# Mutating a minibinder against Sphingomonas heme oxygenase

Target, heme oxygenase from Sphingomonas: MVVEPRPSETLRARLRAATADDHTRVDELAGRFNLGEHAGYTGFLVAQMRVLPAIEARLMEGPHPPRWEERGRAAALASDLAALGVSSPRPVPILALDTPAERIGAAYVLEGSRLGAAVQSRFVTRSQPEAPRAFLDHGAGQSFWPEFLCWLETQPQETSDLAGMIAGSRATFAAFAHAFET

Starting binder: MKLSEEKKDKFADMIIEVFGAGKSFFRLPEYDKEELVKKLQKRFDLSDEEIEELRQFLEELGLEDSQ

Backbone model:
Amino acid sequence: MVVEPRPSETLRARLRAATADDHTRVDELAGRFNLGEHAGYTGFLVAQMRVLPAIEARLMEGPHPPRWEERGRAAALASDLAALGVSSPRPVPILALDTPAERIGAAYVLEGSRLGAAVQSRFVTRSQPEAPRAFLDHGAGQSFWPEFLCWLETQPQETSDLAGMIAGSRATFAAFAHAFET
Amino acid sequence: MKLSEEKKDKFADMIIEVFGAGKSFFRLPEYDKEELVKKLQKRFDLSDEEIEELRQFLEELGLEDSQ
């Protein structure tokens, strides 16, 4: 009797399972910001600015998902903060992301946030029609997340590669948690 | 079928009501499309037509079914 092969877990599924507690923590901290009000929305974008440009700069070394030149959101975020009259905040210290696997793990966190940003944009549009939304609207109508996931599954999948991706994802969540907390 | 902007806003509000506006930023990629459909269907008692419209909205956001 031939036993059916077990379905293999995707890298996405393994990353999701390994970082569930980190997600919960960052969600709780992000939940403190009332995006329906100017101060809460501005504070949310300030926290993003303390982390996202530094992470994107580290990701320049690669490996790069498809359409990498189109994925960066730091410029859109800076434009929004300038329109809100906010000067550049001090960055949060982040882990080095020294390996390709760690950088892939960081990219996973950044790219996954696009879906929530699209939902947030609709909410902010109605609650604060005058608010700048270039950051939240970045990549709207594009397939950036599904394309990232397809690309993710083509990456090296040895035990050390997965460990690196988990470490990079956790470091990225921790940076956002720190930014939302302080 | 093309979703009106009003219906897209309705579904976005349902997501925000369940998760909170700030929480939704990181949380959505944790769900497969059908997982989130079931969660919202149960919470909001959606009709069959609304369920299909919700699926379309989530697909346009980039949610996919897991493997």
């Amino acid at each position: 009797m031939v036993v059916e092969p077990r379905p293999s877990e995707t890298l996405r599924a393994r990353l999701r399972a390994a970082t569930a507690d980190d997600h919960t923590r960052v969600d709780e901290l992000a939940g403190r910001f009332n995006l329906g009000e100017h101060a809460g929305y501005t504070g949310f974008l300030v926290a993003q600015m303390r982390v996202l440009p530094a992470i994107e700069a580290r990701l320049m070394e690669g490996p790069h998902p498809p359409r990498w030149e189109e994925r960066g959101r730091a410029a859109a975020l800076a434009s929004d903060l300038a329109a809100l009259g906010v000067s550049s905040p001090r960055p949060v210290p982040i882990l080095a992301l020294d390996t390709p696997a760690e950088r892939i793990g960081a990219a996973y966190v950044l790219e996954g946030s696009r879906l929530g940003a699209a939902v947030q944009s609709r909410f902010v549009t109605r609650s604060q029609p005058e608010a700048p939304r270039a950051f939240l609207d970045h990549g709207a109508g594009q397939s950036f997340w599904p394309e990232f996931l397809c690309w993710l599954e083509t990456q090296p999948q040895e035990t050390s590669d997965l460990a690196g991706m988990i470490a990079g994802s956790r470091a990225t969540f921790a940076a956002f948690a720190h930014a939302f907390e302080t | 079928m093309k979703l009106s902007e009003e219906k897209k806003d309705k579904f976005a509000d349902m997501i925000i009501e369940v998760f909170g506006a700030g929480k939704s930023f990181f949380r959505l990629p944790e769900y497969d499309k059908e997982e989130l459909v079931k969660k919202l269907q149960k919470r909001f008692d959606l009709s069959d037509e609304e369920i299909e419209e919700l699926r379309q909205f989530l697909e346009e956001l980039g949610l996919e079914d897991s493997q």

All structures and outcomes below are computational predictions, and none was confirmed by experiment.

## Binder helices 1 and 4

The first mutant changed binder Asp9 to Glu, and predicted binding was weaker. Asp9 had formed salt bridges with target Arg122 and Arg126. Glu9 kept the bridge to Arg122 but only rested against Arg126, and binder Glu64 lost touch with target Pro146. Since the charge was unchanged, the longer side chain may have placed its carboxylate less well. The starting design remained the baseline.

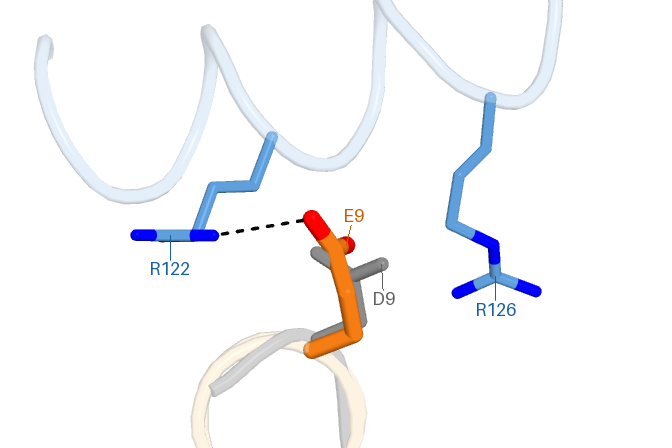
Binder Asp9 to Glu beside target Arg122 and Arg126, with the old side chain in gray, the new one in orange and target residues in blue. Dashes in these pictures mark polar contacts in a single prediction; the description keeps to bonds found in a majority of the models.

Mutating binder Leu61 to Tyr weakened predicted binding. Leu61 had only grazed target Leu115, Ala118 and Val119, whereas the ring packed against Leu115 and Ala118. Elsewhere, binder Arg27 lost its salt bridge to target Asp27, and binder Phe26 left target Ser113. Fitting the ring may have cost better contacts than it made, and Leu61 stayed.

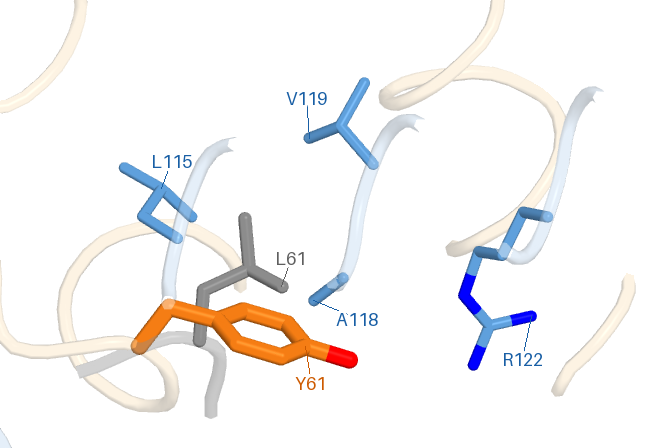
Binder Leu61 to Tyr, with target Leu115, Ala118, Val119 and Arg122.

With binder Phe57 changed to Tyr, predicted binding was stronger. Phe57 had just reached target Arg122, and Tyr57 brushed both that residue and Val119. Nearby, binder Leu61 now packed against target Val119. The added hydroxyl made no identified hydrogen bond, so the benefit may have been indirect, through better seating of helix 4. This mutant became the baseline.

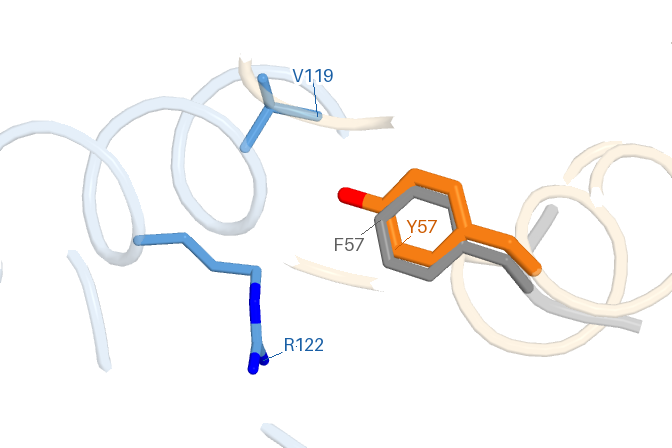
Binder Phe57 to Tyr, with target Val119 and Arg122.

## Binder helix 2 and the surrounding contacts

A double mutant, binder Ala12 to Met and Phe26 to Ile, had much weaker predicted binding. Met12 added target Val119 to the Arg122 contact that Ala12 had made. Phe26 had reached into a largely hydrophobic pocket of target Val26, Val109, Ser113, Phe176 and Phe180, but Ile26 packed only against target His23 and Asp27. The whole binder shifted, and helix 1 lost packing at Lys8, Asp9 and Ile15. Vacating the pocket was a plausible cause, although the two mutations were not separated. Neither was kept.

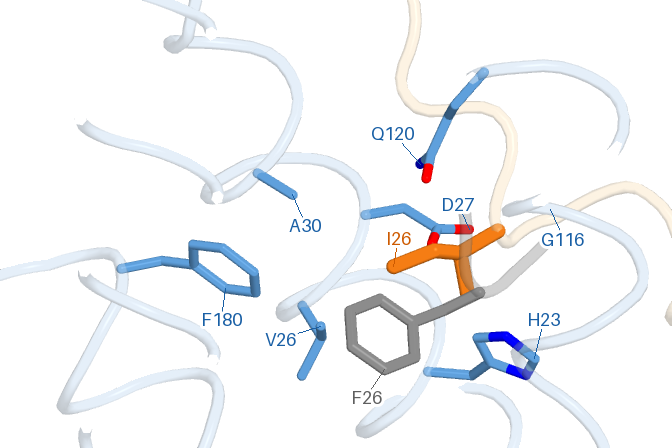
Binder Phe26 to Ile, with target His23, Val26, Asp27, Ala30, Gly116, Gln120 and Phe180.

Changing binder Ser24 to Leu made predicted binding much stronger. Ser24 had lightly touched target Gly116 and Gln120, and Leu24 lay just as lightly against Gly116 and Val119, so its own contacts did little to explain the gain. Around it, binder Phe26 gained packing against target His23 and Phe173, and binder Arg27 moved its packing from target Asp27 to His23. Leucine is more hydrophobic than serine and favors helices more, so it may have steadied helix 2 and settled Phe26 in its pocket. The baseline now included Leu24.

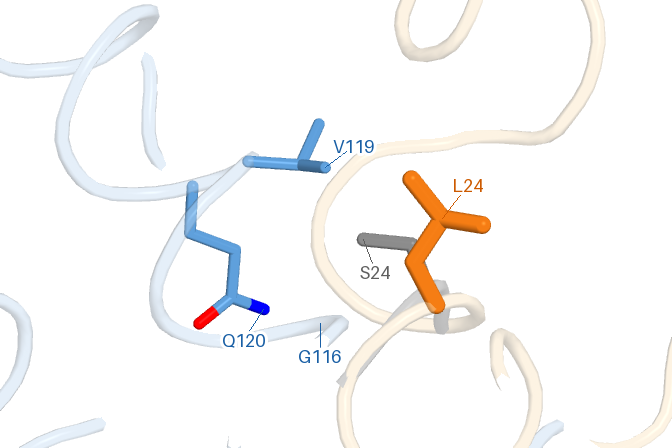
Binder Ser24 to Leu, with target Gly116, Val119 and Gln120.

Binder Arg27 to Lys and Pro29 to Met, made together, strengthened predicted binding. Lys27 preserved the salt bridge to target Asp27 but gave up the packing against His23. Like Pro29, Met29 touched target Gly112 and Trp145 and made a backbone hydrogen bond to Arg12, but it exchanged Leu115 for His23 and Tyr108. Binder Leu24 also came to rest on target Gln120. The long, flexible methionine may have suited this aromatic patch, but neither mutation could be credited alone. Both entered the baseline.

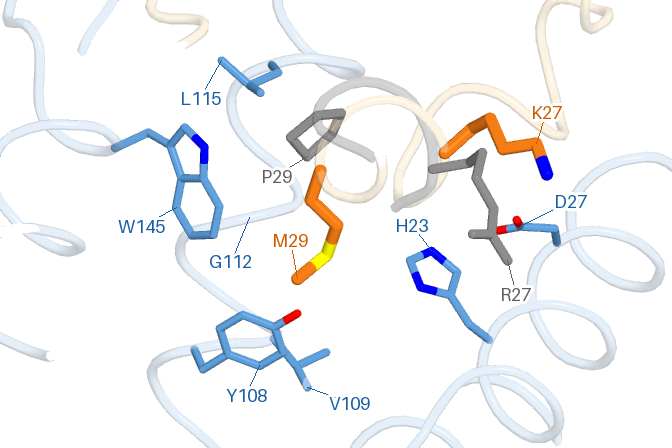
Binder Pro29 to Met and Arg27 to Lys, with target His23, Asp27, Tyr108, Val109, Gly112, Leu115 and Trp145.

## The start and middle of binder helix 2

Binder Ala21 to Tyr left predicted binding about the same. Ala21 had packed against target Leu35 and Phe123, with a backbone hydrogen bond to Gln120. Tyr21 kept all of this and reached Asn34, while binder Leu24 slipped off target Gln120. There seemed to be room for a ring but no net benefit, and the baseline was unchanged.

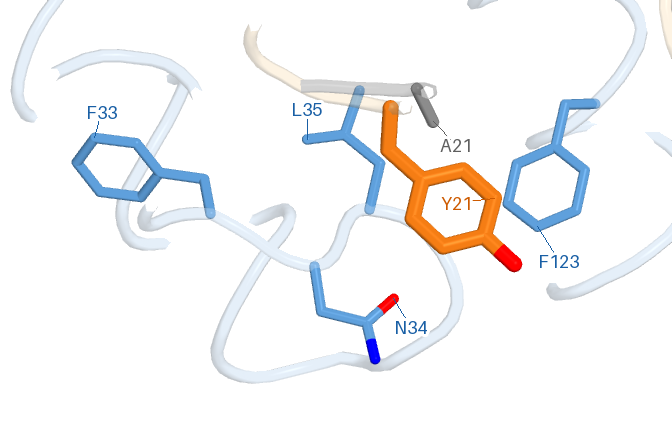
Binder Ala21 to Tyr, with target Phe33, Asn34, Leu35 and Phe123.

Predicted binding was weaker when binder Phe26 to Leu was combined with Leu28 to Met. Met28 touched target Leu115 and Gly116, just as Leu28 had. Leu26 stayed in the pocket but fell short of target Phe176 and Phe180. Binder Phe25 also moved, leaving target Ala117, Gln120 and Phe135 for Val26, Ala30 and Phe176. As with Ile26, a smaller aliphatic side chain probably filled the pocket less well than the ring, though a contribution from Met28 could not be excluded. The pair was dropped.

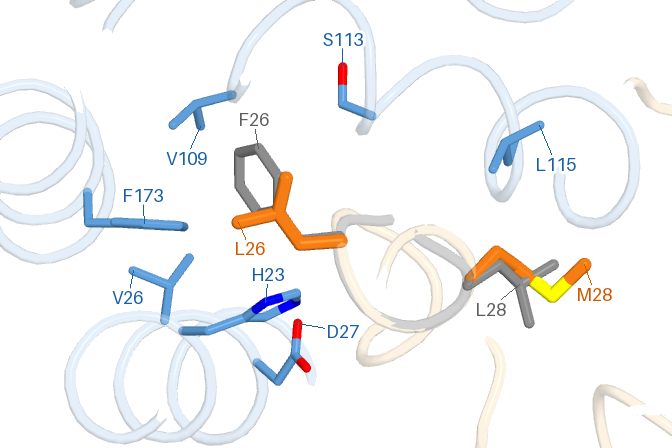
Binder Phe26 to Leu and Leu28 to Met, with target His23, Val26, Asp27, Val109, Ser113, Leu115 and Phe173.

Replacing binder Lys23 with Arg made no appreciable difference to predicted binding. Lys23 had packed against target Glu28 and formed a salt bridge with it, whereas Arg23 only skimmed Asp27, Glu28, Ala30 and Gly31. That bridge apparently mattered little, at least while a positive charge remained nearby. Lys23 was retained.

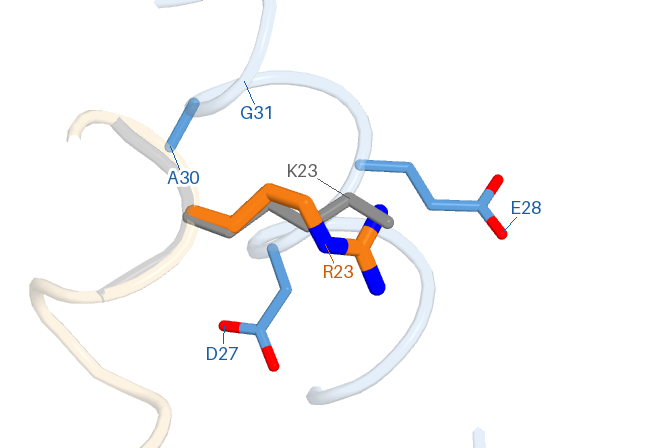
Binder Lys23 to Arg, with target Asp27, Glu28, Ala30 and Gly31.

For binder Ala21 to Ser, predicted binding was essentially unchanged. Ser21 kept the alanine's contacts and added a hydrogen bond to the backbone of target Leu35, while binder Gly22 formed a backbone hydrogen bond with target Phe33. Such bonds replace bonds to water, which may be why they brought no net gain. Ala21 stayed in the baseline.

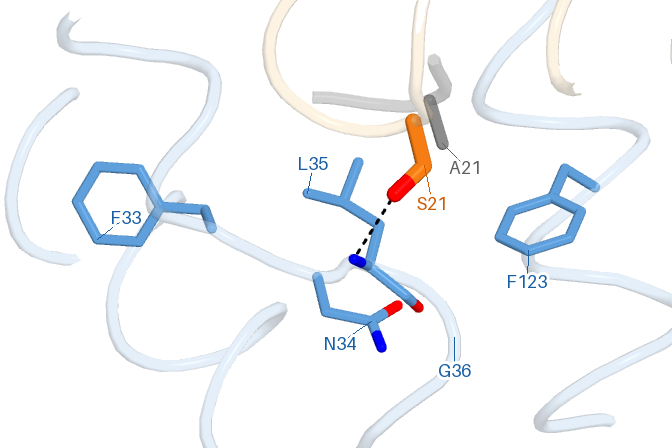
Binder Ala21 to Ser, with target Phe33, Asn34, Leu35, Gly36 and Phe123.

## The far end of binder helix 2

Predicted binding held steady when binder Glu30 was mutated to Tyr. Glu30 had hydrogen bonded to target His23 but sat near the like charge of Asp27. Tyr30 removed that pairing, hydrogen bonded to target Thr19 instead, and packed against Arg16, His23 and Phe173. However, binder Phe26 and Met29 both lost their packing on target His23, so gains and losses may have cancelled. The mutation was not adopted.

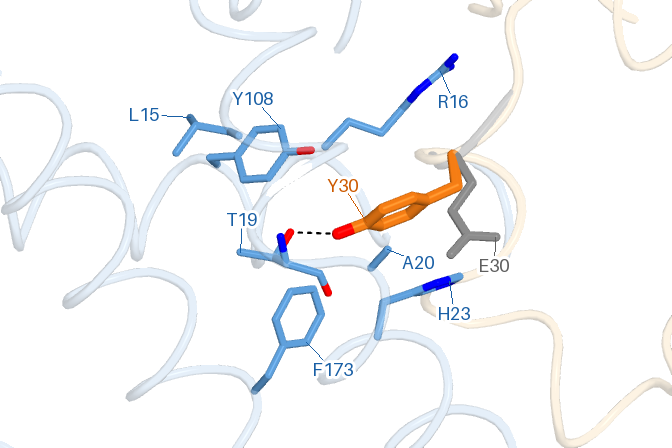
Binder Glu30 to Tyr, with target Leu15, Arg16, Thr19, Ala20, His23, Tyr108 and Phe173.

The binder Leu28 to Phe mutant matched the baseline in predicted binding. The ring kept the leucine's contacts with target Leu115 and Gly116 and added Val119. Binder Met29 gained target Val109 and Phe173, but binder Ile15 lost Val119 and binder Phe26 lost Phe180. The extra bulk seemed mainly to redistribute the packing, and Leu28 remained.

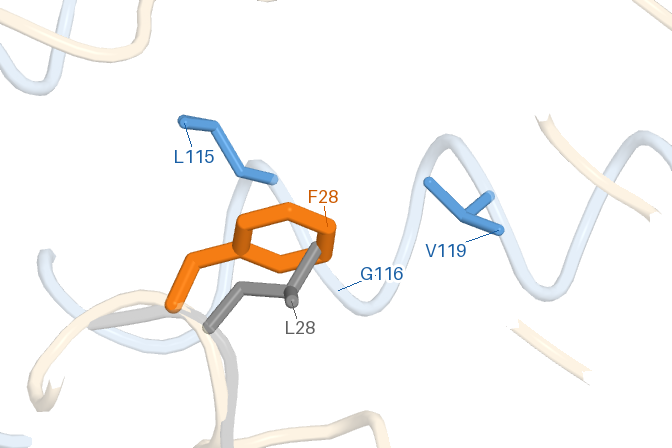
Binder Leu28 to Phe, with target Leu115, Gly116 and Val119.

## Binder helix 4 and the polar contacts of helix 2

Mutating binder Tyr57 to Trp had little effect on predicted binding. Where Tyr57 had brushed target Val119 and Arg122, the larger indole packed against Arg122. Binder Leu61 lost its contact with target Val119, perhaps offsetting that gain. The baseline kept Tyr57.

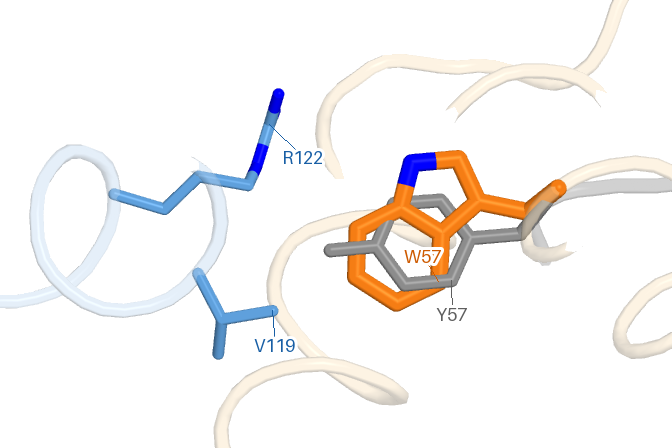
Binder Tyr57 to Trp, with target Val119 and Arg122.

With binder Ala21 changed to Arg, predicted binding stayed level. Arg21 gave up the packing on target Leu35 and hydrogen bonded to Asn34, while keeping the Phe123 contact and the backbone bond to Gln120. Those retained contacts were common to Ala, Tyr, Ser and Arg, suggesting that placement mattered more here than side chain chemistry. Ala21 was left in place.

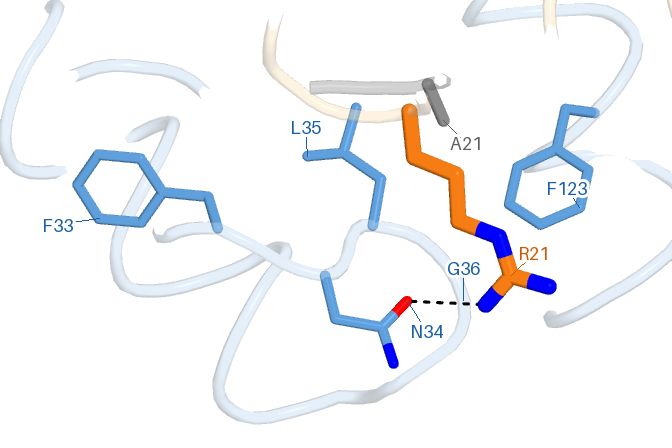
Binder Ala21 to Arg, with target Phe33, Asn34, Leu35, Gly36 and Phe123.

Binder Lys27 to Tyr gave weaker predicted binding. Tyr27 lay against target Asp27 but could not form the salt bridge that both Lys and Arg had made. Losing the charge pair was the likely cause, and the mutant was set aside.

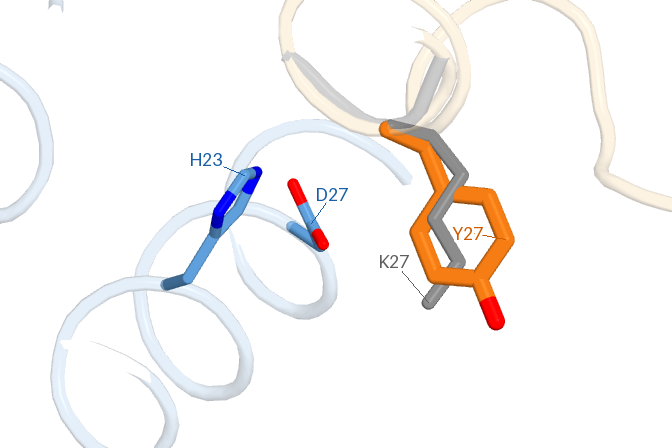
Binder Lys27 to Tyr, with target His23 and Asp27.

## What this target wants from a binder

The best design carried Ser24 to Leu, Arg27 to Lys, Pro29 to Met and Phe57 to Tyr. Its predicted binding was much stronger than that of the starting design, and its interface was modelled with confidence.

Best design: MKLSEEKKDKFADMIIEVFGAGKLFFKLMEYDKEELVKKLQKRFDLSDEEIEELRQYLEELGLEDSQ

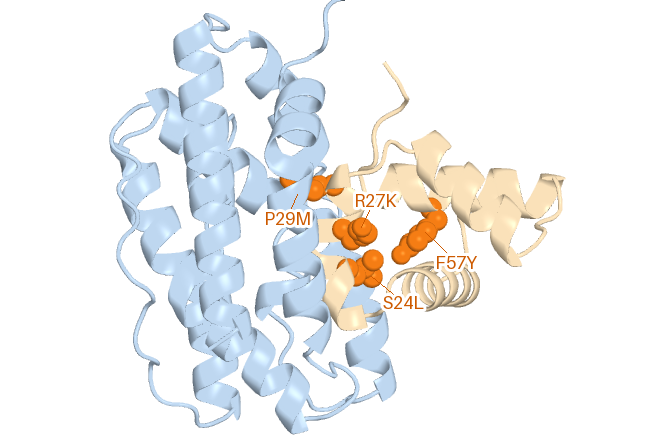
The whole final complex, with the target in pale blue, the binder in pale orange and side chains that differ from the start as orange spheres.

The predictions favored an interface built on binder helix 2, with an aromatic ring at position 26 reaching target Phe173, Phe176 and Phe180. Binder Phe25, never mutated, packed alongside it against target Phe44, Gln48 and Phe135. Leucine at binder position 24, near target Val119 and Gln120, gave the largest predicted gain. Position 27 favored a positive charge opposite target Asp27, and Lys there did well in combination with Met29 against target Tyr108 and Trp145.

On the binder's flanks, Tyr or Trp suited position 57 near target Arg122, and Asp was preferred to Glu at position 9, facing target Arg122 and Arg126. Binder positions 21, 23 and 30 tolerated the substitutions tried, and position 28 accepted Phe as well as Leu.

The predictions argued against an uncharged ring at binder position 27, Tyr at 61 and, on the evidence of double mutants only, smaller aliphatic residues at 26. New contacts at the mutated residue often brought no predicted gain, particularly when neighboring residues lost theirs.